# Shaping a nanobody interface on holo-[acyl-carrier-protein] synthase

The target is holo-[acyl-carrier-protein] synthase from Chloroflexota: MKIASGVDLVEIERFESALSRHGNRLLERVFTTAELEEAGNHPASLAARFAAKEAVAKALGTGIGPVSWREIEIRRGSARQPLLSLHGAAAQLSADLGLVHWSISLSHSQETAVAVAFAVGD

The starting binder is a nanobody: EVQLVESGGGLVQPGGSLRLSCTASGMTDSISYVGWYRQAPGNQRELAATINRDGETKYADSVKGRFTISRDKNTVYLQMNSLKPEDTAVYYCHLGVRPGIFGAENYWGQGTQVTVSS

Predicted complex (target, then binder):
Amino acid sequence: MKIASGVDLVEIERFESALSRHGNRLLERVFTTAELEEAGNHPASLAARFAAKEAVAKALGTGIGPVSWREIEIRRGSARQPLLSLHGAAAQLSADLGLVHWSISLSHSQETAVAVAFAVGD
Amino acid sequence: EVQLVESGGGLVQPGGSLRLSCTASGMTDSISYVGWYRQAPGNQRELAATINRDGETKYADSVKGRFTISRDKNTVYLQMNSLKPEDTAVYYCHLGVRPGIFGAENYWGQGTQVTVSS
């Protein structure tokens, strides 16, 4: 049995300030169109998804780089639960590592967004 | 702008050891992630070892216990012990740089050949 985990914290004010300075090119580099539509461009929602992408990349063992933010897609299910979809290099790495089942959880306060990611496989 | 200089590859007998090094020059103030990847002929490039900013290491199962990754500022090392013919590959240094919350820059070395002849 294989187990992998990752966690990331994001200070929402720093995240919002960085978004403000970098504009739409940053948003498009980090988020898919679907993610932006579902988050409504709210800083806390985007910060939590960003933390989730970082947490998943940590669980994969590489961090962002060999896998990209957009390859780790955080969607919203019908009950508003976070749903993880892996694409491209991220999906391939997950398969190569034998990580079959993923669970993510996101939360935030007024000041901080946090996400955790867990993966298991045989 | 950022350049990676790899060294330490070569030909070695099974059971032998090699120490690879990779030195980054240019911009190095936000290194968050360093890794060694390898690619044997006909295969995809695969992760061998990584070390993050906090010193946490991860290893591929195929090298665990035999390889040790370490970092001293802008230089990363891969100590490879008990080498096997299946370790024969081109080894690539990878450098992940995070100049800010959203910065993610990736640099790859040119590769160094490691050959373990049986």

Residues are numbered sequentially along each chain, not by an antibody scheme. All structures and outcomes here are computed predictions, unverified by experiment.

The site includes a hydrophobic helical patch (Phe15, Ala18, Leu19, Leu26, Val30, Phe50), the acidic Glu54, and a glycine-rich loop from Gly61 to Pro66. The binder's CDR3 places Ile101 and Phe102 on the patch and pairs Arg98 with Glu54, while its Tyr33 (CDR1), Thr50 (CDR2) and Tyr37 (framework) meet the loop. Each trial is compared with the baseline, the best design so far.

## Trial 1: Thr50Tyr + Arg98Leu

Were the binder to take on Thr50Tyr + Arg98Leu, the predicted result would be a large loss of binding. In the baseline, Thr50 hydrogen-bonds to the backbone of target Gly61, and Arg98 forms a salt bridge with target Glu54. Tyrosine is much bulkier than threonine, and leucine has no charge. The variant has no reliable placement, and either edit could be responsible.

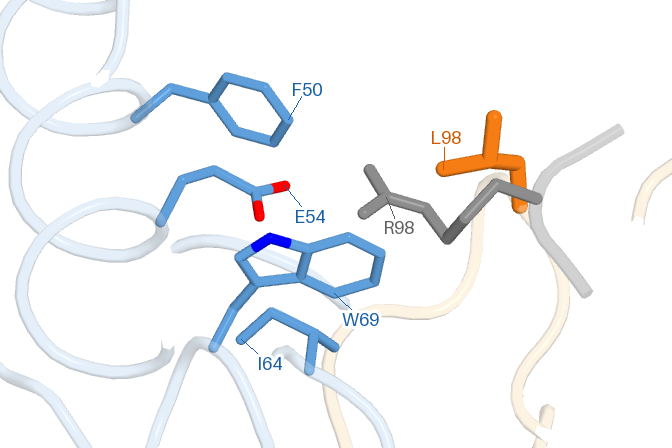
Arg98Leu, overlaid on the baseline pose near target Phe50, Glu54 and Ile64, with the old side chain gray, the new one orange and target residues blue. Here and below, any dashes link polar atoms that lie close in one sampled model; the text goes by what most predictions agree on, which may be fewer bonds.

## Trial 2: Tyr33Glu + Phe102Leu

Tyr33Glu + Phe102Leu probably makes a far worse binder. Tyr33 rests on target Thr62, while Phe102 spreads across the hydrophobic patch. One ring gives way to a charge and the other to a smaller, branched group. Both edits plausibly cost packing, though no dependable pose emerges to show it.

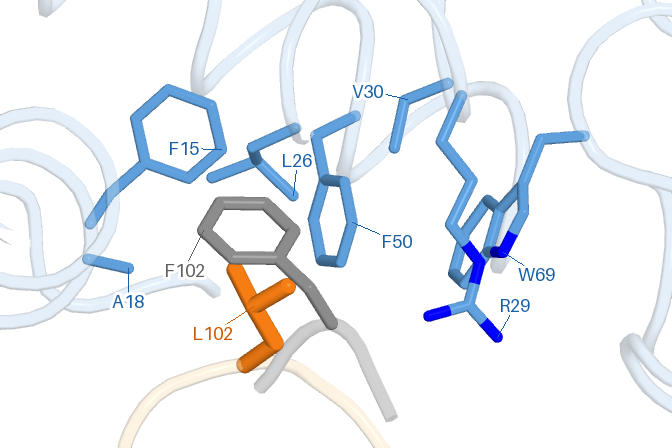
Phe102Leu among target Phe15, Ala18, Leu26, Val30 and Phe50.

## Trial 3: Arg98Trp + Gly103Phe

For Arg98Trp + Gly103Phe, the prediction is much weaker binding. Tryptophan cannot replace the salt bridge to target Glu54, and phenylalanine adds bulk where CDR3's Gly103 has no stable contact. Lost charge or crowding could explain why the model cannot settle on a complex.

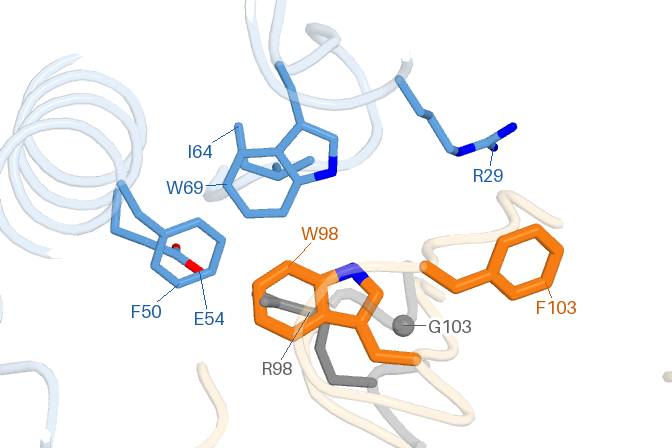
Arg98Trp + Gly103Phe near target Arg29, Glu54 and Trp69.

## Trial 4: Gly103Ser

With Gly103Ser, the expected result is improved binding. Serine only grazes target Trp69, but binder Asn106 gains a hydrogen bond to the backbone of target Gly65. Binder Tyr37 loses target Pro66, and binder Ile101 loses target Phe15. These mixed changes leave the cause unclear, although serine may steady CDR3 by being less flexible than glycine. The edit joins the baseline.

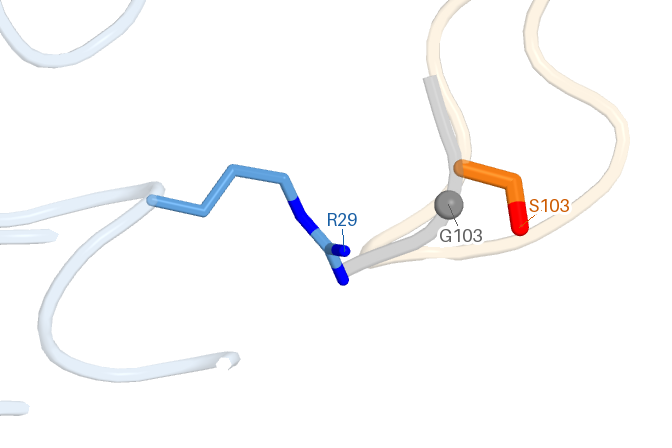
Gly103Ser beside target Arg29.

## Trial 5: Arg98Tyr + Phe102Tyr

Arg98Tyr + Phe102Tyr is likely a far poorer binder in the model. The first edit removes the charge facing target Glu54. The second adds a hydroxyl to a ring lying on target Phe15, Ala18, Leu26 and Phe50, which offer it little polar company. The pose becomes uncertain, and the two effects cannot be separated.

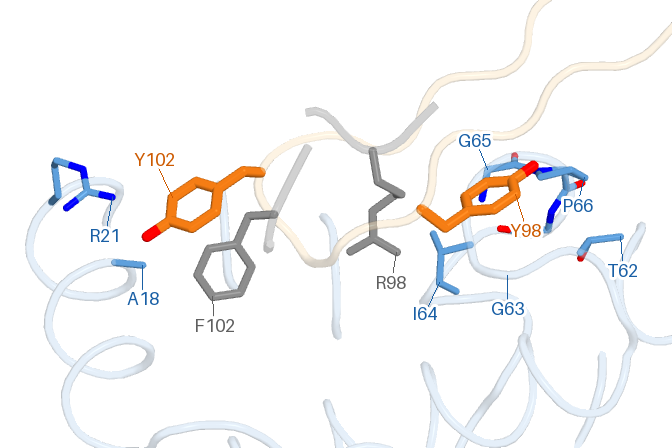
Arg98Tyr + Phe102Tyr, overlaid on the baseline pose, with target Ala18, Arg21 and Thr62 through Val67.

## Trial 6: Tyr33Leu + Arg98Tyr

The computed verdict on Tyr33Leu + Arg98Tyr is far worse. Leucine is nonpolar but lacks the flat face that Tyr33 lays on target Gly61 and Thr62, and the salt bridge to target Glu54 is again forfeited. No convincing pose is found.

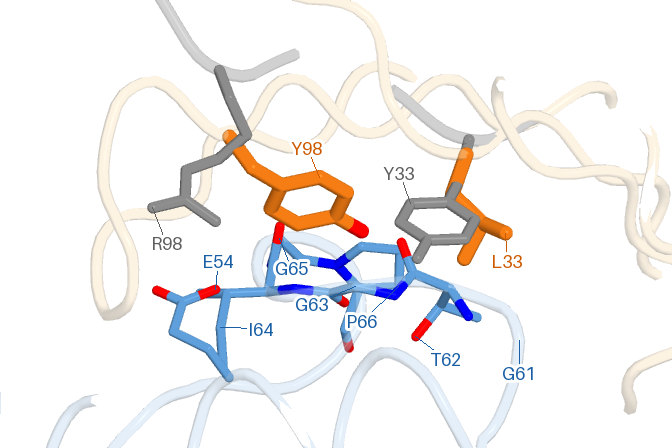
Tyr33Leu + Arg98Tyr, overlaid on the baseline pose near target Glu54 and Gly61 through Pro66.

## Trial 7: Lys58Val + Ile101Leu

Adopting Lys58Val + Ile101Leu is predicted to improve binding. In CDR2, Lys58 hydrogen-bonds to the backbone of target Ala59 and lies against target Leu60, Gly61 and Leu97. Valine gives up the bond but stays on Gly61 and Leu97, a largely nonpolar surface. In CDR3, Ile101 touches target Phe50, whereas leucine, branching farther from the backbone, also reaches Phe15.

Binder Tyr37 regains target Pro66, although binder Leu47 leaves target Leu97 and binder Glu46 approaches the like-charged target Asp96. Better hydrophobic fit may outweigh these costs, but neither edit can be credited alone. Both are carried forward.

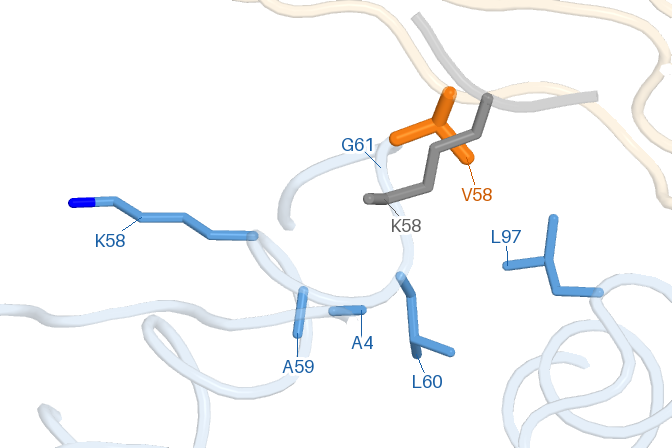
Binder Lys58Val near target Ala59, Leu60, Gly61 and Leu97.

## Trial 8: Phe102Ser

Phe102Ser probably weakens binding severely. Phe102 covers target Phe15, Ala18, Leu19, Leu26 and Phe50, and its backbone hydrogen-bonds to target Arg29. A small polar side chain cannot cover that surface, and the variant has no trustworthy pose. This single edit suggests that the ring anchors the interface.

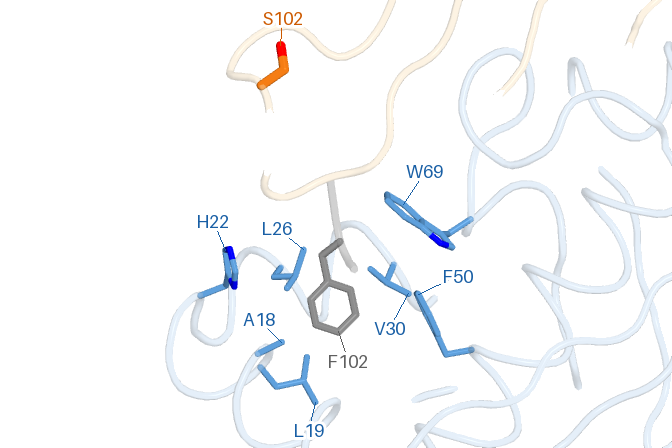
Phe102Ser, overlaid on the baseline pose among target Ala18, Leu19, Leu26 and Phe50.

## Trial 9: His94Ile + Ser103Leu

For His94Ile + Ser103Leu, the forecast is far worse binding. His94, at the base of CDR3, sits against target Pro66, which isoleucine only brushes. Leu103 gains little for its size, skimming target Arg29 and Trp69. Binder Tyr33 moves off target Gly61 and Gly63 toward Pro66, which binder Tyr37 leaves. Together the edits appear to disturb the fit along the target loop.

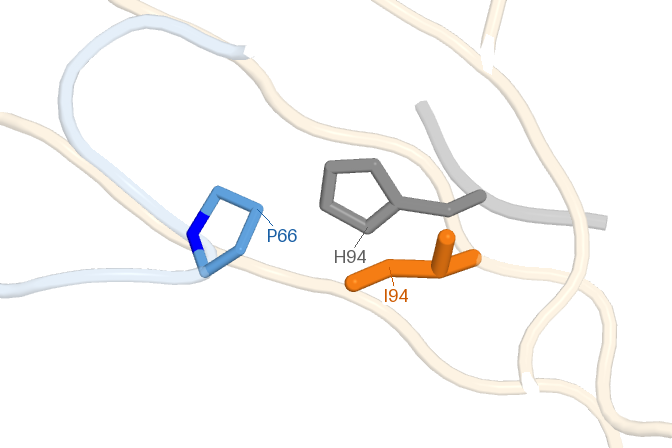
His94Ile beside target Pro66.

## Trial 10: Tyr33Trp + Phe102Tyr

Were the binder to carry Tyr33Trp + Phe102Tyr, modelled binding would fall sharply. The pose shifts, with Trp33 on target Pro66 instead of Gly61, Thr62 and Gly63. Tyr102 retains most of the patch but loses target Leu19. Also gone are the hydrogen bond from binder Thr50 to target Gly61 and the packing of binder Leu101 on target Phe15 and binder Asp61 on target Lys2. Keeping both positions aromatic is apparently not enough.

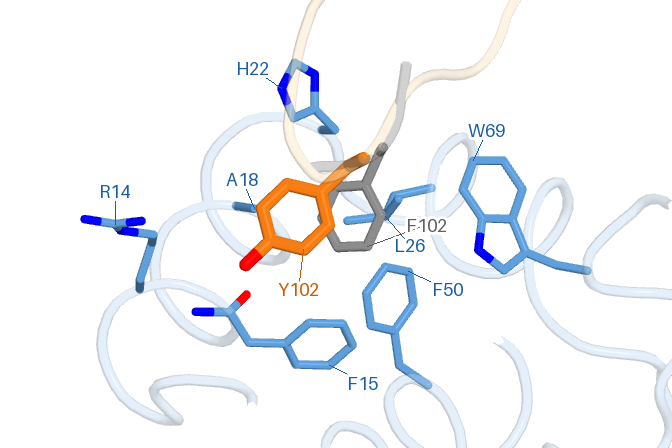
Phe102Tyr among target Phe15, Ala18, Leu26 and Phe50.

## Trial 11: Tyr33Pro + Arg98Tyr

Tyr33Pro + Arg98Tyr is probably a much worse binder. Proline removes the ring covering target Gly61 to Gly63 and constrains the CDR1 backbone, while tyrosine offers no charge to target Glu54. As with the other Arg98 replacements, the placement is unreliable and a second edit shares the suspicion.

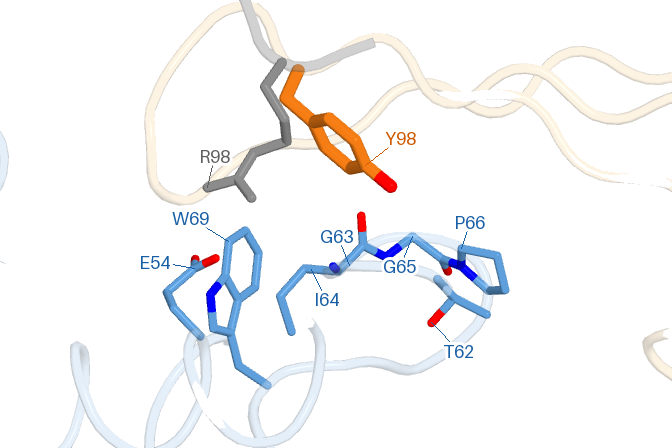
Arg98Tyr, overlaid on the baseline pose near target Glu54, Ile64 and Trp69.

## Trial 12: Phe102Lys

The prediction for Phe102Lys is far weaker binding, with no credible pose. Lysine is long, but it would bring a charge onto the hydrophobic patch. Taken with the serine variant, this points to a need for broad nonpolar surface.

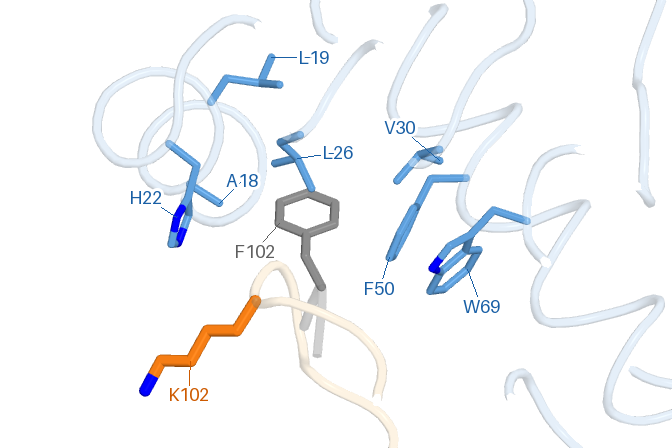
Phe102Lys among target Ala18, Leu19, Leu26 and Phe50.

## Trial 13: Leu101Ala

With Leu101Ala, the expected result is a loss of binding. Leucine lies against target Phe15 and Phe50, while alanine only grazes Phe50 and Glu54. Binder Phe102 also loses target Leu19, so the larger side chain may both fill space and support its neighbor.

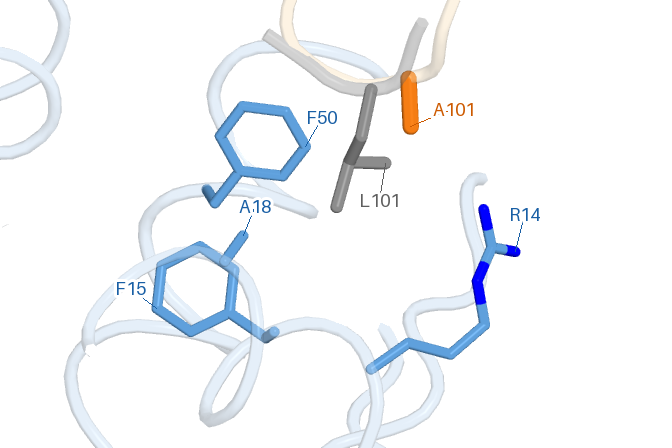
Leu101Ala near target Arg14, Phe15, Ala18 and Phe50.

## Trial 14: Ala104Tyr

Ala104Tyr probably makes a better binder. In CDR3, Ala104 touches target Ile64. Tyrosine keeps that contact and extends to target Gly65 and Trp69, so the gain plausibly comes from covering surface that a methyl group cannot reach. The edit enters the baseline.

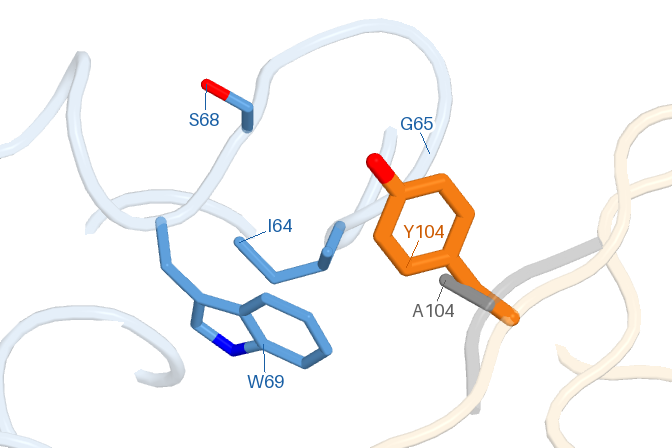
Ala104Tyr beside target Ile64, Gly65 and Trp69.

## Trial 15: Gly96Asn + Pro99Arg

The computed verdict on Gly96Asn + Pro99Arg is better. Neither original CDR3 residue has a lasting target contact, nor does Arg99. Asn96, however, hydrogen-bonds to the backbone of target Ile64. Binder Tyr104 now packs against and hydrogen-bonds to target Glu54, and binder Phe102 reaches target Val30, while Tyr104 and Asn106 lose their packing on target Gly65. The new polar contacts may explain the gain, but removing proline could also reshape CDR3. Both edits are kept.

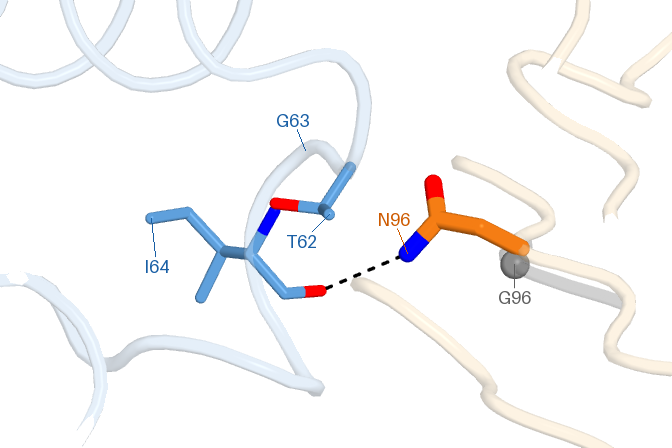
Gly96Asn beside target Thr62, Gly63 and Ile64.

## Trial 16: Thr50Tyr

Introducing Thr50Tyr alone is predicted to cause a large loss of binding. Tyrosine lies on target Gly61 and Thr62 but lacks threonine's hydrogen bond to the Gly61 backbone. Binder Tyr104 and Asn106 return to target Gly65, while Tyr104 leaves target Glu54 and binder Tyr37 leaves target Pro66. The added packing seems a poor exchange for a well-placed hydroxyl.

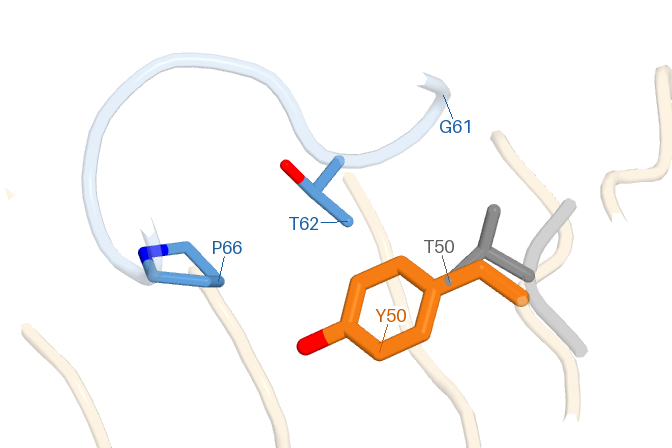
Thr50Tyr near target Gly61, Thr62 and Pro66.

## Trial 17: Val34Met + Gly100Ser

Val34Met + Gly100Ser is probably a neutral change. CDR1 position 34 has no steady target contact with either side chain, and CDR3 position 100 only brushes target Arg14 before and after. The baseline stands.

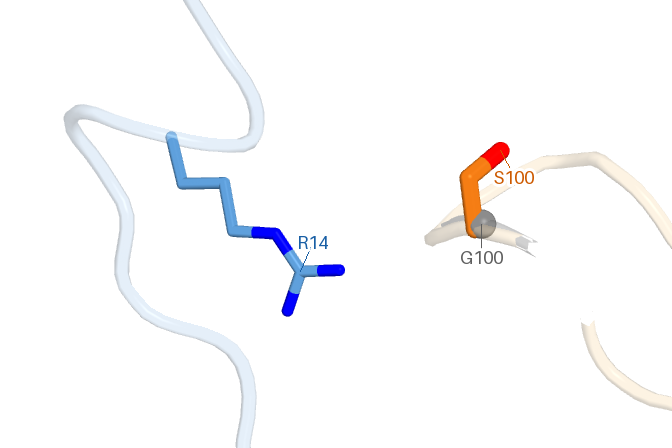
Gly100Ser beside target Arg14.

## What the target wants from a binder

The best design combines Lys58Val + Gly96Asn + Pro99Arg + Ile101Leu + Gly103Ser + Ala104Tyr and is predicted to bind far better than the start, with a confidently modelled interface.

Its sequence is: EVQLVESGGGLVQPGGSLRLSCTASGMTDSISYVGWYRQAPGNQRELAATINRDGETVYADSVKGRFTISRDKNTVYLQMNSLKPEDTAVYYCHLNVRRGLFSYENYWGQGTQVTVSS

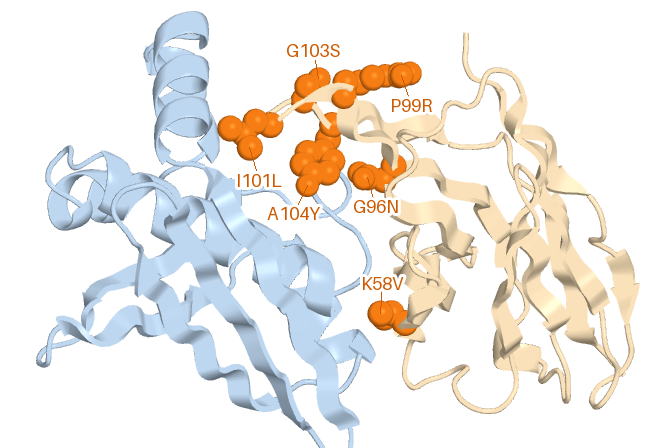
The final complex, with the target pale blue, the binder pale orange and side chains that differ from the start as orange spheres.

On the target's hydrophobic patch, the predictions favor phenylalanine at binder position 102 with leucine beside it at 101. At target Glu54, they favor a salt bridge from binder Arg98, although that residue is never changed alone, and a hydrogen bond from binder Tyr104, whose ring also covers target Ile64 and Trp69.

Along the target's glycine-rich loop, they favor compact polar groups that reach the backbone: binder Thr50 at Gly61, and binder Asn96 and Asn106 at Ile64. Binder Tyr33 supplies a flat face over the loop, Tyr37 and His94 meet target Pro66, and Val58 adds nonpolar contact with target Leu60 and Leu97. Serine suits binder position 103.

The predictions disfavor small polar or charged residues at binder position 102, alanine at 101 and a bulky ring at 50. Replacing Tyr33, His94 or Arg98, or placing a large hydrophobe at 103, also looks risky, though that evidence comes only from paired edits.